Designing a minibinder against cytochrome c

Target sequence, cytochrome c from a Saprospiraceae bacterium: MNYKFFLSFLSFIIVLMACNSSPYRQGEALYVTNCANCHMEDGSGLGRNIPVLAQSDYLVTHRNQLACIVKYGLKDTILVNGTTYHQAMPGNAKLSDVEITNILNYVFQAWENNLPVIHLKEVTMSLETCNDNFVKYFADFIEKR

Starting binder sequence: NLSPEEQKYKDRMKKLYEKLIDILEKQGASKNEQMQVLMAMALFLRKVLKNPELKKEFDEFEEEVEELEEAEQ

Folding the sequences together gives this model.
Amino acid sequence: MNYKFFLSFLSFIIVLMACNSSPYRQGEALYVTNCANCHMEDGSGLGRNIPVLAQSDYLVTHRNQLACIVKYGLKDTILVNGTTYHQAMPGNAKLSDVEITNILNYVFQAWENNLPVIHLKEVTMSLETCNDNFVKYFADFIEKR
Amino acid sequence: NLSPEEQKYKDRMKKLYEKLIDILEKQGASKNEQMQVLMAMALFLRKVLKNPELKKEFDEFEEEVEELEEAEQ
Repeated sequence: MNYKFFLSFLSFIIVLMACNSSPYRQGEALYVTNCANCHMEDGSGLGRNIPVLAQSDYLVTHRNQLACIVKYGLKDTILVNGTTYHQAMPGNAKLSDVEITNILNYVFQAWENNLPVIHLKEVTMSLETCNDNFVKYFADFIEKR
Repeated sequence: NLSPEEQKYKDRMKKLYEKLIDILEKQGASKNEQMQVLMAMALFLRKVLKNPELKKEFDEFEEEVEELEEAEQ
């Protein structure tokens, strides 16, 4: 028996096990704890009250607003996959920048969403500007263009 | 409350972003890229208001936006 082949196979198995670990699992656990009660574990949302996250066009078009929505909630009417949603979303003010980054990256990869990774620097920049009046004034212009 | 001088910088930055959003859109920038520029400009404004030595850098940025606007016409 060629033990070099066995060692190579063992290394491959160890790498596969490592791929299921830290940031994604933390993001999943945070999603289940903070988000799934409303958005469901499968990201399906609830009727016309709570939007889907699975295959949501809003995740693509509003990527840079998502961190603020997670942290502070959302009161505005939004359009998701052609459906209008009016119900306010509560915030999660205790979540850190890192925790929000991990939640978003879980959501971005979950349910075959397959969206590009959002980096901590992007999340931190967004969170620093959530309540900035200059940003809020022009964010509406960007939305309506 | 902003001082009269601070309000002048905020108003100048608003006019600059109004010019930039049009330029960015004509050049094919996504709404996400427009939002990224907006957030970066907001943070730059805050630094300028806290750090008087950055007012020269603000003037240089303003000139660059105006030159970019002229090139787009």

All structures and outcomes here are computed, so a prediction rather than an experiment decides how each design fares.

What happens when the starting binder takes glutamate in place of Lys31, serine in place of Leu38 and asparagine in place of Met39?

Result: Computed binding falls sharply, and the starting design remains the current lead. The variant cannot be placed reliably on the target, leaving only the old contacts to reason from. Lys31 lies against target Ile142, Leu38 against target Phe134, Val135 and Phe138, and Met39 against target Asn64, Met125, Ser126 and Thr129. A charge reversal and two shorter, polar side chains may disturb too much packing at once.

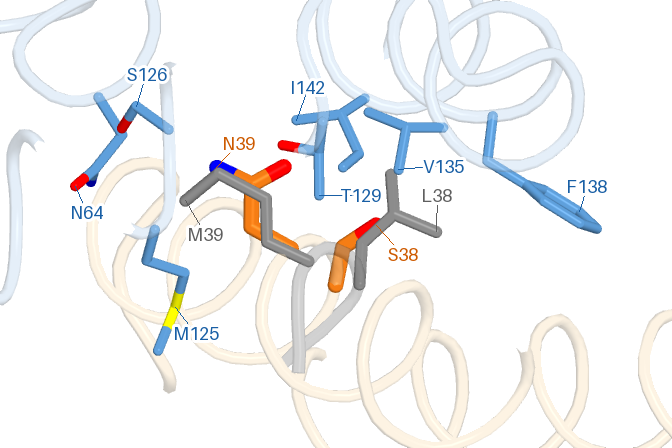
Asparagine in place of Met39 and serine in place of Leu38 are overlaid on the earlier pose, with old side chains gray, new ones orange and target residues, including Met125, Val135 and Phe138, blue. Throughout, dashed lines are the polar contacts of just the one model drawn; only those that persist from model to model count as bonds in the text.

How does the binder fare with arginine in place of Lys14, histidine in place of Gln34 and serine in place of Leu38?

Result: The calculation strongly disfavors this design and finds no dependable pose. In the current lead, Lys14 rests on target Phe134, Tyr137 and Phe138, and Gln34 on target Ile142. Serine's hydroxyl may suit the nonpolar surroundings of binder position 38 poorly, though its effect is not isolated.

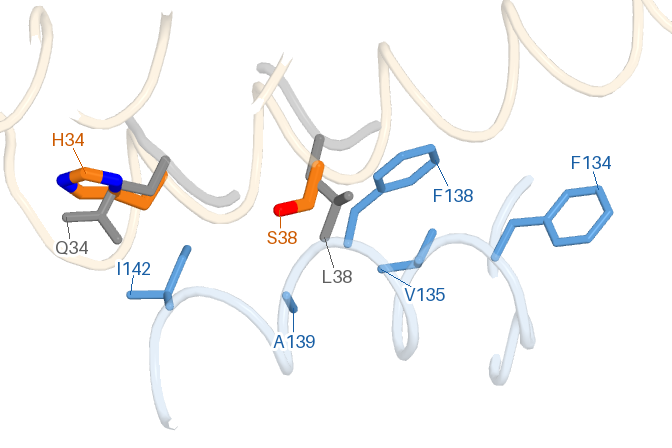
Serine in place of Leu38 and histidine in place of Gln34 appear with target Phe134, Phe138 and Ile142.

What about leucine in place of Ile21, glutamate in place of Lys31 and leucine in place of Met35?

Result: Computed binding goes far down, and the binder's placement becomes uncertain. The original Ile21 touches target Arg145, while Met35 meets target Asn64, Ala139 and Ile142. Lys31 hydrogen bonds to the target backbone at Glu143 and Arg145. Glutamate's charged side chain cannot donate such bonds, which may matter, as may the altered shapes of the two leucines.

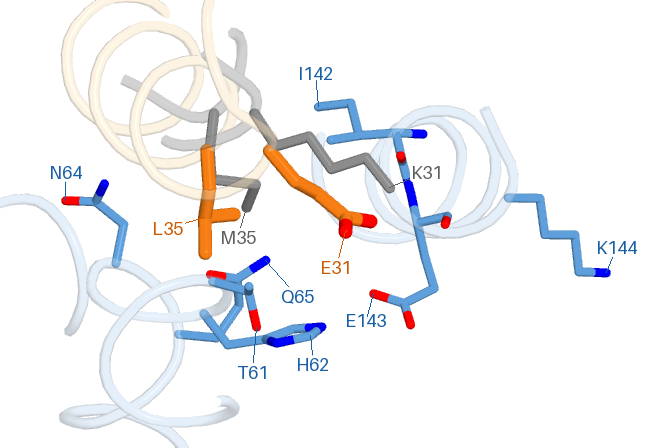
Leucine in place of Met35 and glutamate in place of Lys31 are overlaid on the earlier pose beside target Asn64, Ile142 and Glu143.

What follows from phenylalanine in place of Tyr17 and aspartate in place of Glu66?

Result: The design is favored by the calculation and becomes the current lead, carrying both mutations forward. On the binder's first helix, Tyr17 touches target Phe138, whereas Phe17 reaches target Ile142 as well. Losing the hydroxyl plausibly suits these nonpolar neighbors. Binder position 66, on the third helix, makes no lasting target contact in either form, so Phe17 is the likelier contributor, although neither mutation is tested alone.

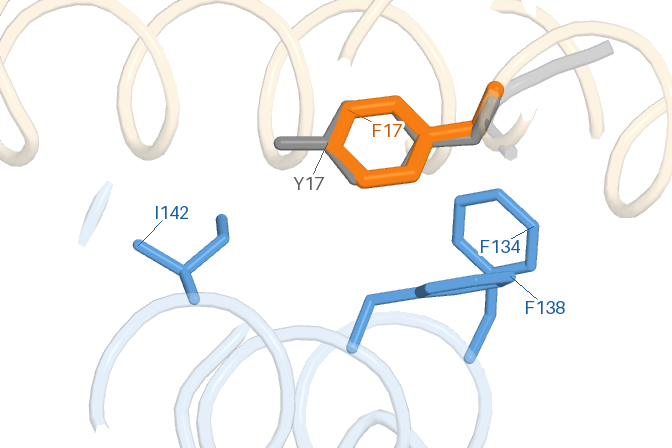
Phenylalanine in place of Tyr17 is shown with target Phe134, Phe138 and Ile142.

How does the calculation treat tyrosine in place of Lys10 and leucine in place of Gln34?

Result: Computed binding is essentially unchanged, and the current lead stays. Lys10 has no steady partner, while Tyr10 rests on target Phe134 and hydrogen bonds to its backbone. Leu34 touches target Ile142 as glutamine does, but binder Ile21 loses its contact with that residue. The gain and loss may cancel.

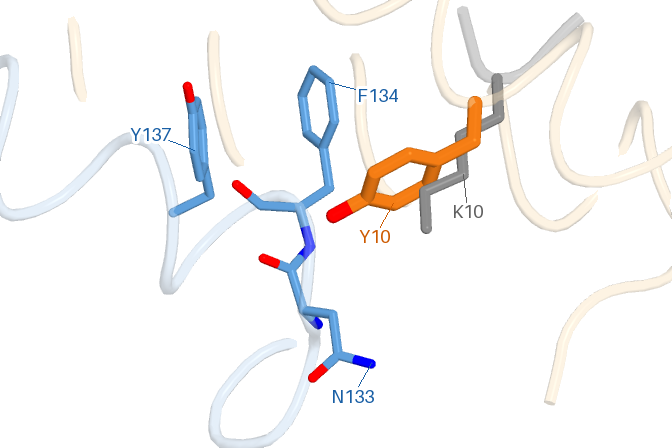
Tyrosine in place of Lys10 is drawn beside target Asn133, Phe134 and Tyr137.

What is the effect of tryptophan in place of Glu25, serine in place of Asn32 and arginine in place of Ala42?

Result: This combination is heavily disfavored by the calculation. Trp25 lies against target Arg145 but gives up glutamate's salt bridge to it. Ser32 only grazes the target, losing asparagine's hydrogen bonds to target Asn64 and the Val60 backbone. Binder Lys31 also loses its bond to the target Arg145 backbone. Arg42 gains a salt bridge to target Asp132, apparently too little to compensate.

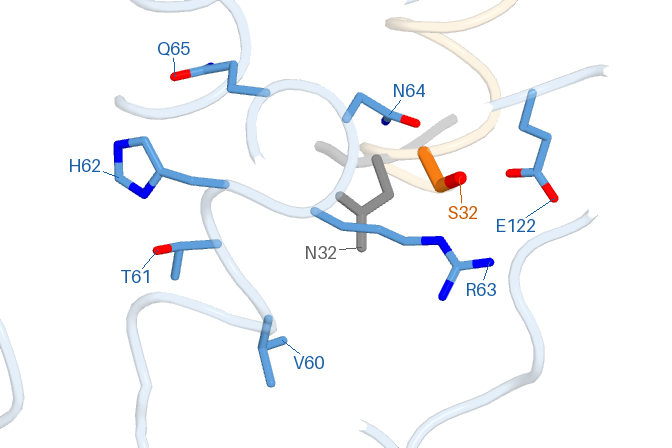
Serine in place of Asn32 appears with target Val60, Arg63, Asn64 and Glu122.

Suppose the binder has glutamate in place of Asp22, serine in place of Gln36 and phenylalanine in place of Leu38. What changes?

Result: Computed binding drops steeply, with no trustworthy pose. In the current lead, Asp22 forms a salt bridge with target Arg145, and Gln36 hardly meets the target. Leu38 sits among target Phe134, Val135, Phe138 and Ile142, where a rigid aromatic ring may be too bulky. Lengthening the acid at binder position 22 could also disturb its pairing.

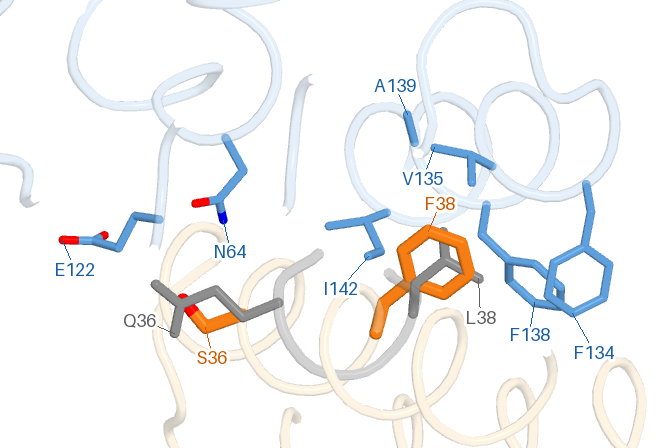
Phenylalanine in place of Leu38 and serine in place of Gln36 are shown with target Asn64, Phe134, Val135 and Phe138.

What do serine in place of Glu18 and tyrosine in place of Lys31 do together?

Result: The pair is strongly disfavored by the calculation, which leaves the complex unresolved. Serine may be too short to reproduce the contact of Glu18 with target Phe138. Tyrosine lacks the flexible, amine-tipped chain that probably lets Lys31 both cover target Ile142 and bond to the nearby backbone.

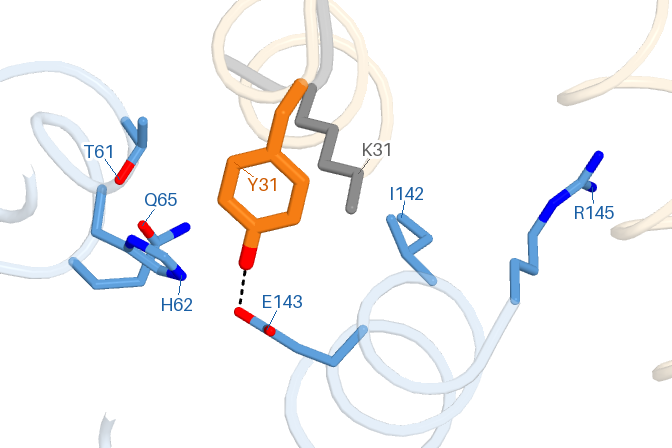
Tyrosine in place of Lys31 is drawn with target Ile142, Glu143 and Arg145.

How does a design with valine in place of both Leu20 and Leu38 compare?

Result: Computed binding holds about level, and neither mutation is kept. Binder position 20 has no steady target contact either way. Val38 retains target Val135 and Phe138 but no longer reaches Phe134 or Ile142. Other contacts shift in both directions, including a new hydrogen bond from binder Glu18 to target Tyr137. A smaller nonpolar residue seems tolerable at binder position 38.

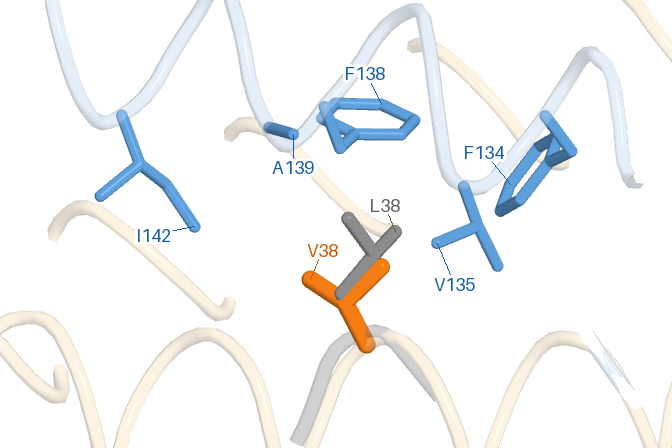
Valine in place of Leu38 appears among target Phe134, Val135, Phe138 and Ile142.

What comes of proline in place of Ile21 and glutamate in place of Arg46?

Result: There is a large fall in computed binding, and no reliable pose emerges. In the current lead, Ile21 nestles against target Phe141, Ile142 and Arg145, and proline there may distort the first helix. Arg46 forms a salt bridge with target Asp132 and bonds to the target Glu128 backbone. Glutamate would probably turn that attraction into repulsion.

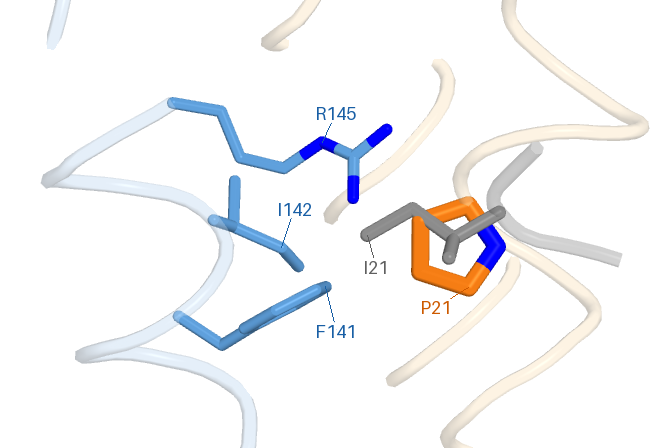
Proline in place of Ile21 is overlaid on the earlier pose near target Phe141, Ile142 and Arg145.

What happens with glutamine in place of Glu25, alanine in place of Met41 and threonine in place of Leu43?

Result: The calculation disfavors the design by a wide margin. Gln25 hydrogen bonds to target Arg145, but the salt bridge is gone. Leu43 rests on target Thr129, which the shorter Thr43 only brushes. Ala41 meets target Phe134 more fully than methionine does, yet the lost charge pairing and packing appear to outweigh this.

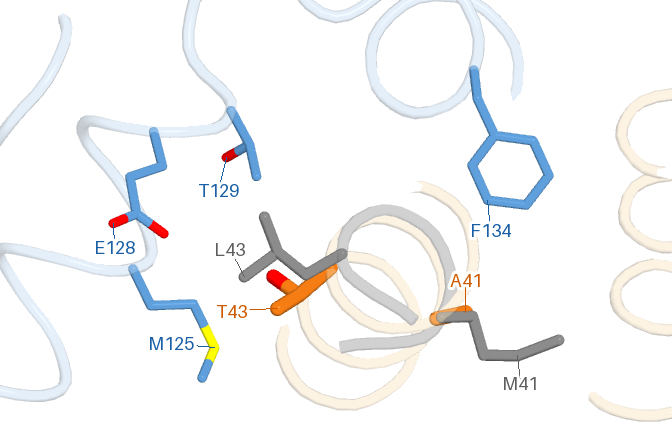
Threonine in place of Leu43 and alanine in place of Met41 are shown with target Met125, Thr129 and Phe134.

How does the binder respond to phenylalanine in place of Met35, glutamate in place of Gln36 and alanine in place of Leu38?

Result: Computed binding goes down greatly. Phe35 keeps target Ala139 and Ile142 and adds Asn64, Gln65 and Val135, while Ala38 retains only target Phe138. Glu36 hydrogen bonds to target Asn64 but brings its negative charge close to target Glu122. That repulsion may contribute, as may the loss of contacts from binder Lys14 and Glu18 to target Phe138.

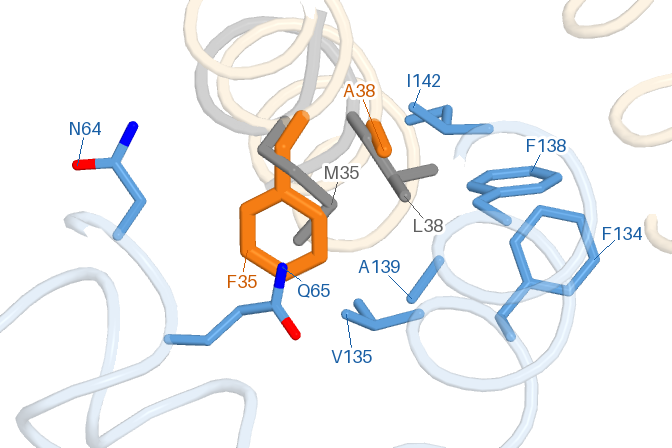
Phenylalanine in place of Met35 and alanine in place of Leu38 appear with target Asn64, Val135, Phe138 and Ile142.

What about valine in place of Met13, tryptophan in place of Leu38 and asparagine in place of Met39?

Result: The design is strongly disfavored by the calculation and cannot be positioned with confidence. In the current lead, Met13 and Leu38 both touch target Phe134, and Met39 spans a patch that includes target Met125, Ser126 and Val135. Tryptophan may crowd the interface, while valine and asparagine may lack the reach of the methionines.

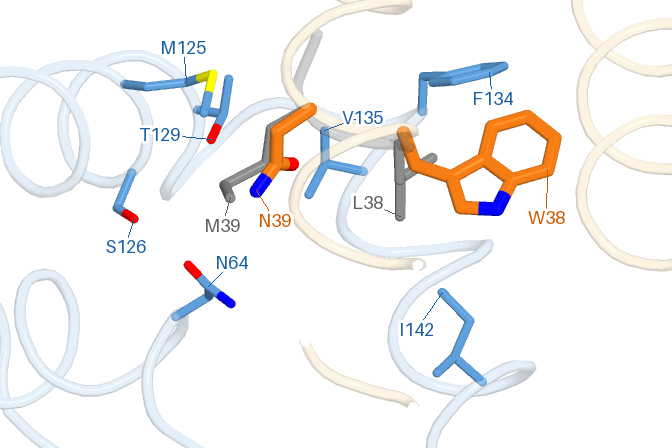
Asparagine in place of Met39 and tryptophan in place of Leu38 are overlaid on the earlier pose with target Met125, Ser126, Phe134 and Val135.

What results from glycine in place of Phe17, alanine in place of Leu38 and glutamine in place of Met39?

Result: Computed binding goes up, and all three mutations enter the current lead. Gln39 keeps contact with target Met125 and Val135 and adds a hydrogen bond to target Ser126, suggesting that a long side chain with a polar tip suits this mixed surface. Gly17 scarcely reaches target Phe138, and Ala38 touches only that residue. Binder Glu18 gains a hydrogen bond to target Tyr137 and packing against target Tyr137 and Phe141, although binder Lys31 loses its bonds to the target backbone. Smaller side chains may let the helices settle differently, but no single mutation can take the credit.

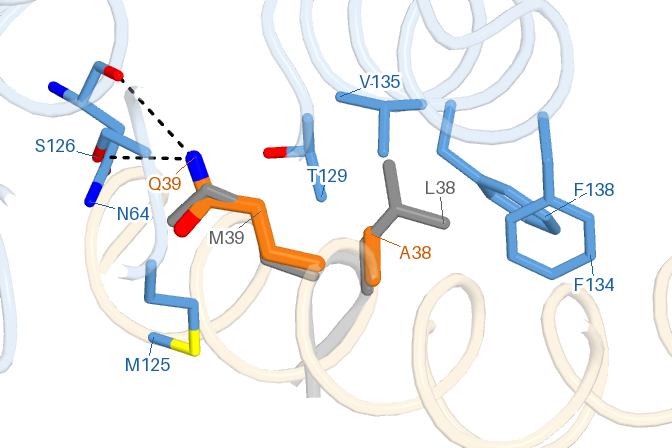
Glutamine in place of Met39 and alanine in place of Leu38 are drawn with target Met125, Ser126, Val135 and Phe138.

How does a design fare with isoleucine in place of Lys14, tyrosine in place of Asn32 and phenylalanine in place of Ala42?

Result: It falls far below the current lead in computed binding. All three residues gain partners: Ile14 adds target Phe134, Tyr32 hydrogen bonds to target Glu122, and Phe42 spreads from target Phe134 onto Thr129, Asp132 and Val135. However, binder Arg46 loses its salt bridge to target Asp132, and binder Gln39 leaves target Val135. The ring at position 42 may be displacing these neighbors.

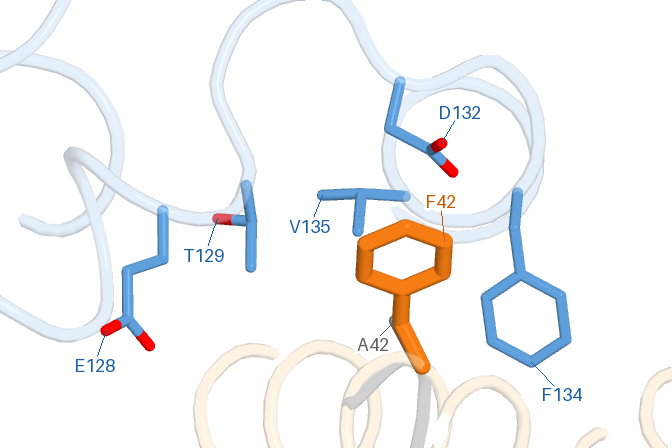
Phenylalanine in place of Ala42 is shown with target Thr129, Asp132, Phe134 and Val135.

What is the effect of methionine in place of Glu18, asparagine in place of Gln36 and glycine in place of Arg46?

Result: The calculation heavily disfavors these mutations. Met18 preserves the packing against target Tyr137, Phe138 and Phe141 but loses the hydrogen bond to Tyr137. Asn36 bonds to target Asn64 instead of Glu122. Gly46 gives up both the salt bridge to target Asp132 and the bond to the target Glu128 backbone. The missing polar links are a plausible cause.

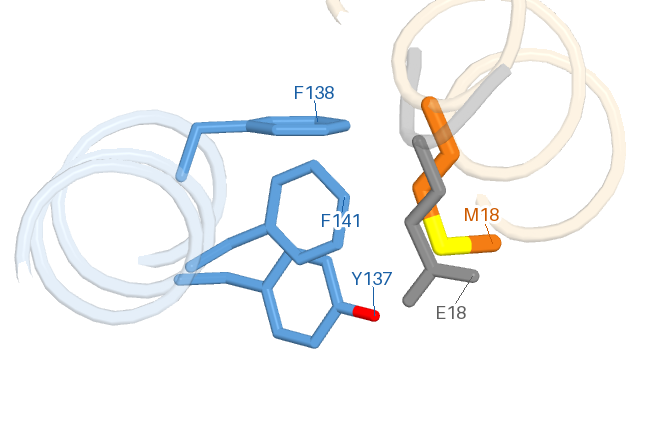
Methionine in place of Glu18 appears beside target Tyr137, Phe138 and Phe141.

What follows from tyrosine in place of Lys10, leucine in place of Gln34 and serine in place of Gln36?

Result: The calculation favors this design, which becomes the current lead with all three mutations. Where Lys10 only brushes target Asn133, Tyr10 lies on target Phe134 and bonds to its backbone. Leu34 keeps the contact with target Ile142, and Ser36 exchanges glutamine's contacts with target Glu122 and Met125 for a hydrogen bond to target Asn64. Binder Lys31 regains its bond to the target Glu143 backbone. Tyr10 and Leu34 make little difference in an earlier design, which hints at a role for Ser36, but the surrounding binder differs too.

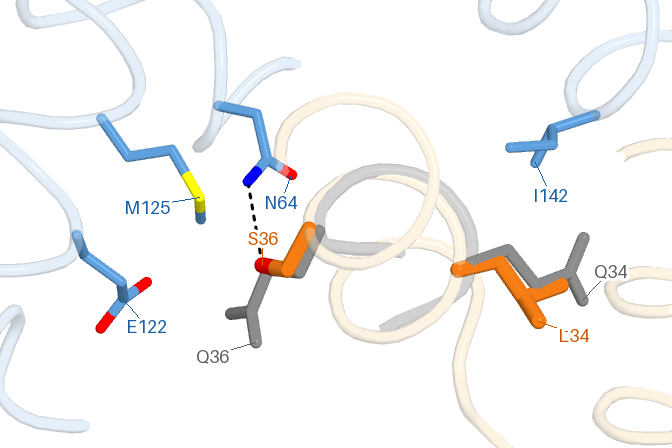
Serine in place of Gln36 and leucine in place of Gln34 are drawn with target Asn64, Glu122, Met125 and Ile142.

How do phenylalanine in place of Tyr10, serine in place of Asn32 and tyrosine in place of Leu43 affect the design?

Result: Computed binding goes down, so the current lead stands. Phe10 still touches target Phe134 but has no hydroxyl to bond to its backbone. Ser32 loses the bond to the target Val60 backbone and the packing against target Arg63. Tyr43 keeps target Met125 while trading Thr129 for Glu128. The two lost hydrogen bonds may account for the decline.

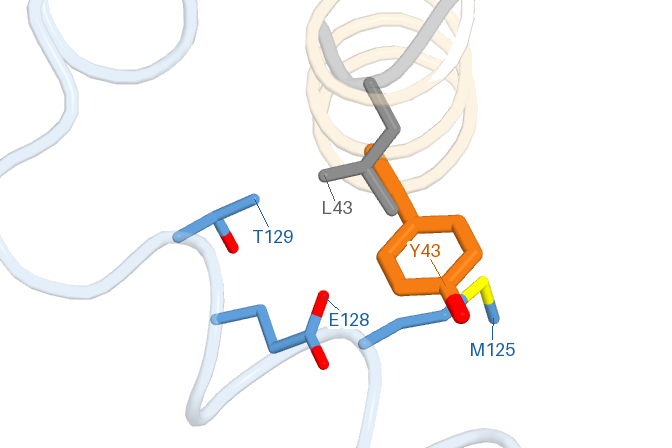
Tyrosine in place of Leu43 is shown with target Met125, Glu128 and Thr129.

What happens with leucine in place of Met13, glutamine in place of Ala42 and proline in place of Leu45?

Result: The design is strongly disfavored by the calculation, and its pose is uncertain. All three original residues touch target Phe134. Proline may disrupt the binder's second helix, and glutamine may be too large for the space alanine occupies, although the effects cannot be separated.

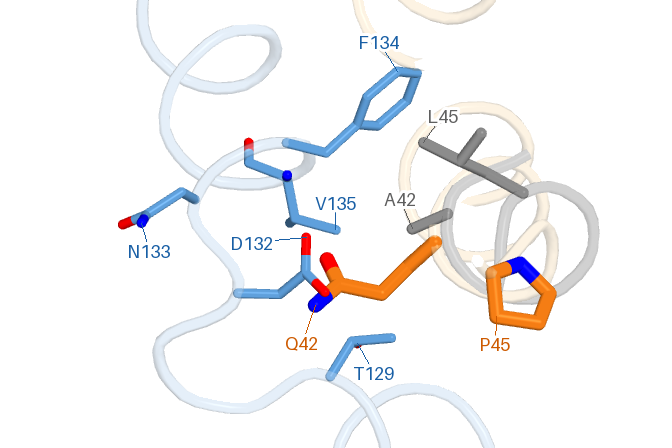
Glutamine in place of Ala42 and proline in place of Leu45 are overlaid on the earlier pose near target Thr129, Asp132 and Phe134.

The best design overall carries Tyr10, Gly17, Leu34, Ser36, Ala38, Gln39 and Asp66. Its computed binding is far above that of the starting design, and its interface is predicted with confidence.

Final binder sequence: NLSPEEQKYYDRMKKLGEKLIDILEKQGASKNELMSVAQAMALFLRKVLKNPELKKEFDEFEEEVDELEEAEQ

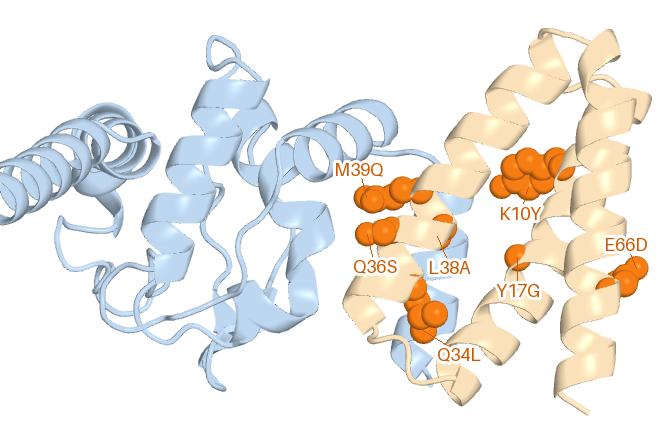
The whole final complex shows the target in pale blue and the binder in pale orange, with side chains that differ from the start as orange spheres.

The predictions favor a binder whose first two helices cover the target's nonpolar stretch of Phe134, Val135, Phe138, Phe141 and Ile142. Binder Tyr10, Met13, Lys14, Met41, Ala42 and Leu45 surround target Phe134, while the nonpolar Ile21, Leu34 and Met35 of the binder meet target Ile142. Small residues suit binder positions 38 and 42, and position 17 can do without a ring, at least alongside Ala38 and Gln39. Binder Leu43 extends the packing to target Met125 and Thr129.

Around this core, the favored designs pair charges and make hydrogen bonds. Acids at binder positions 22 and 25 face target Arg145, binder Arg46 pairs with target Asp132, and binder Tyr10, Lys31 and Asn32 bond to the target backbone. Binder Glu18, Ser36 and Gln39 bond to target Tyr137, Asn64 and Ser126, respectively.

Because every design combines mutations, the cautions are inferences. The predictions disfavor designs with serine or an aromatic ring at binder position 38, a large residue at 42, asparagine at 39, an acid at 36 near target Glu122, or proline within the contacting helices. They also disfavor those that replace binder Glu18, Glu25, Lys31, Asn32 or Arg46, even when new contacts appear elsewhere.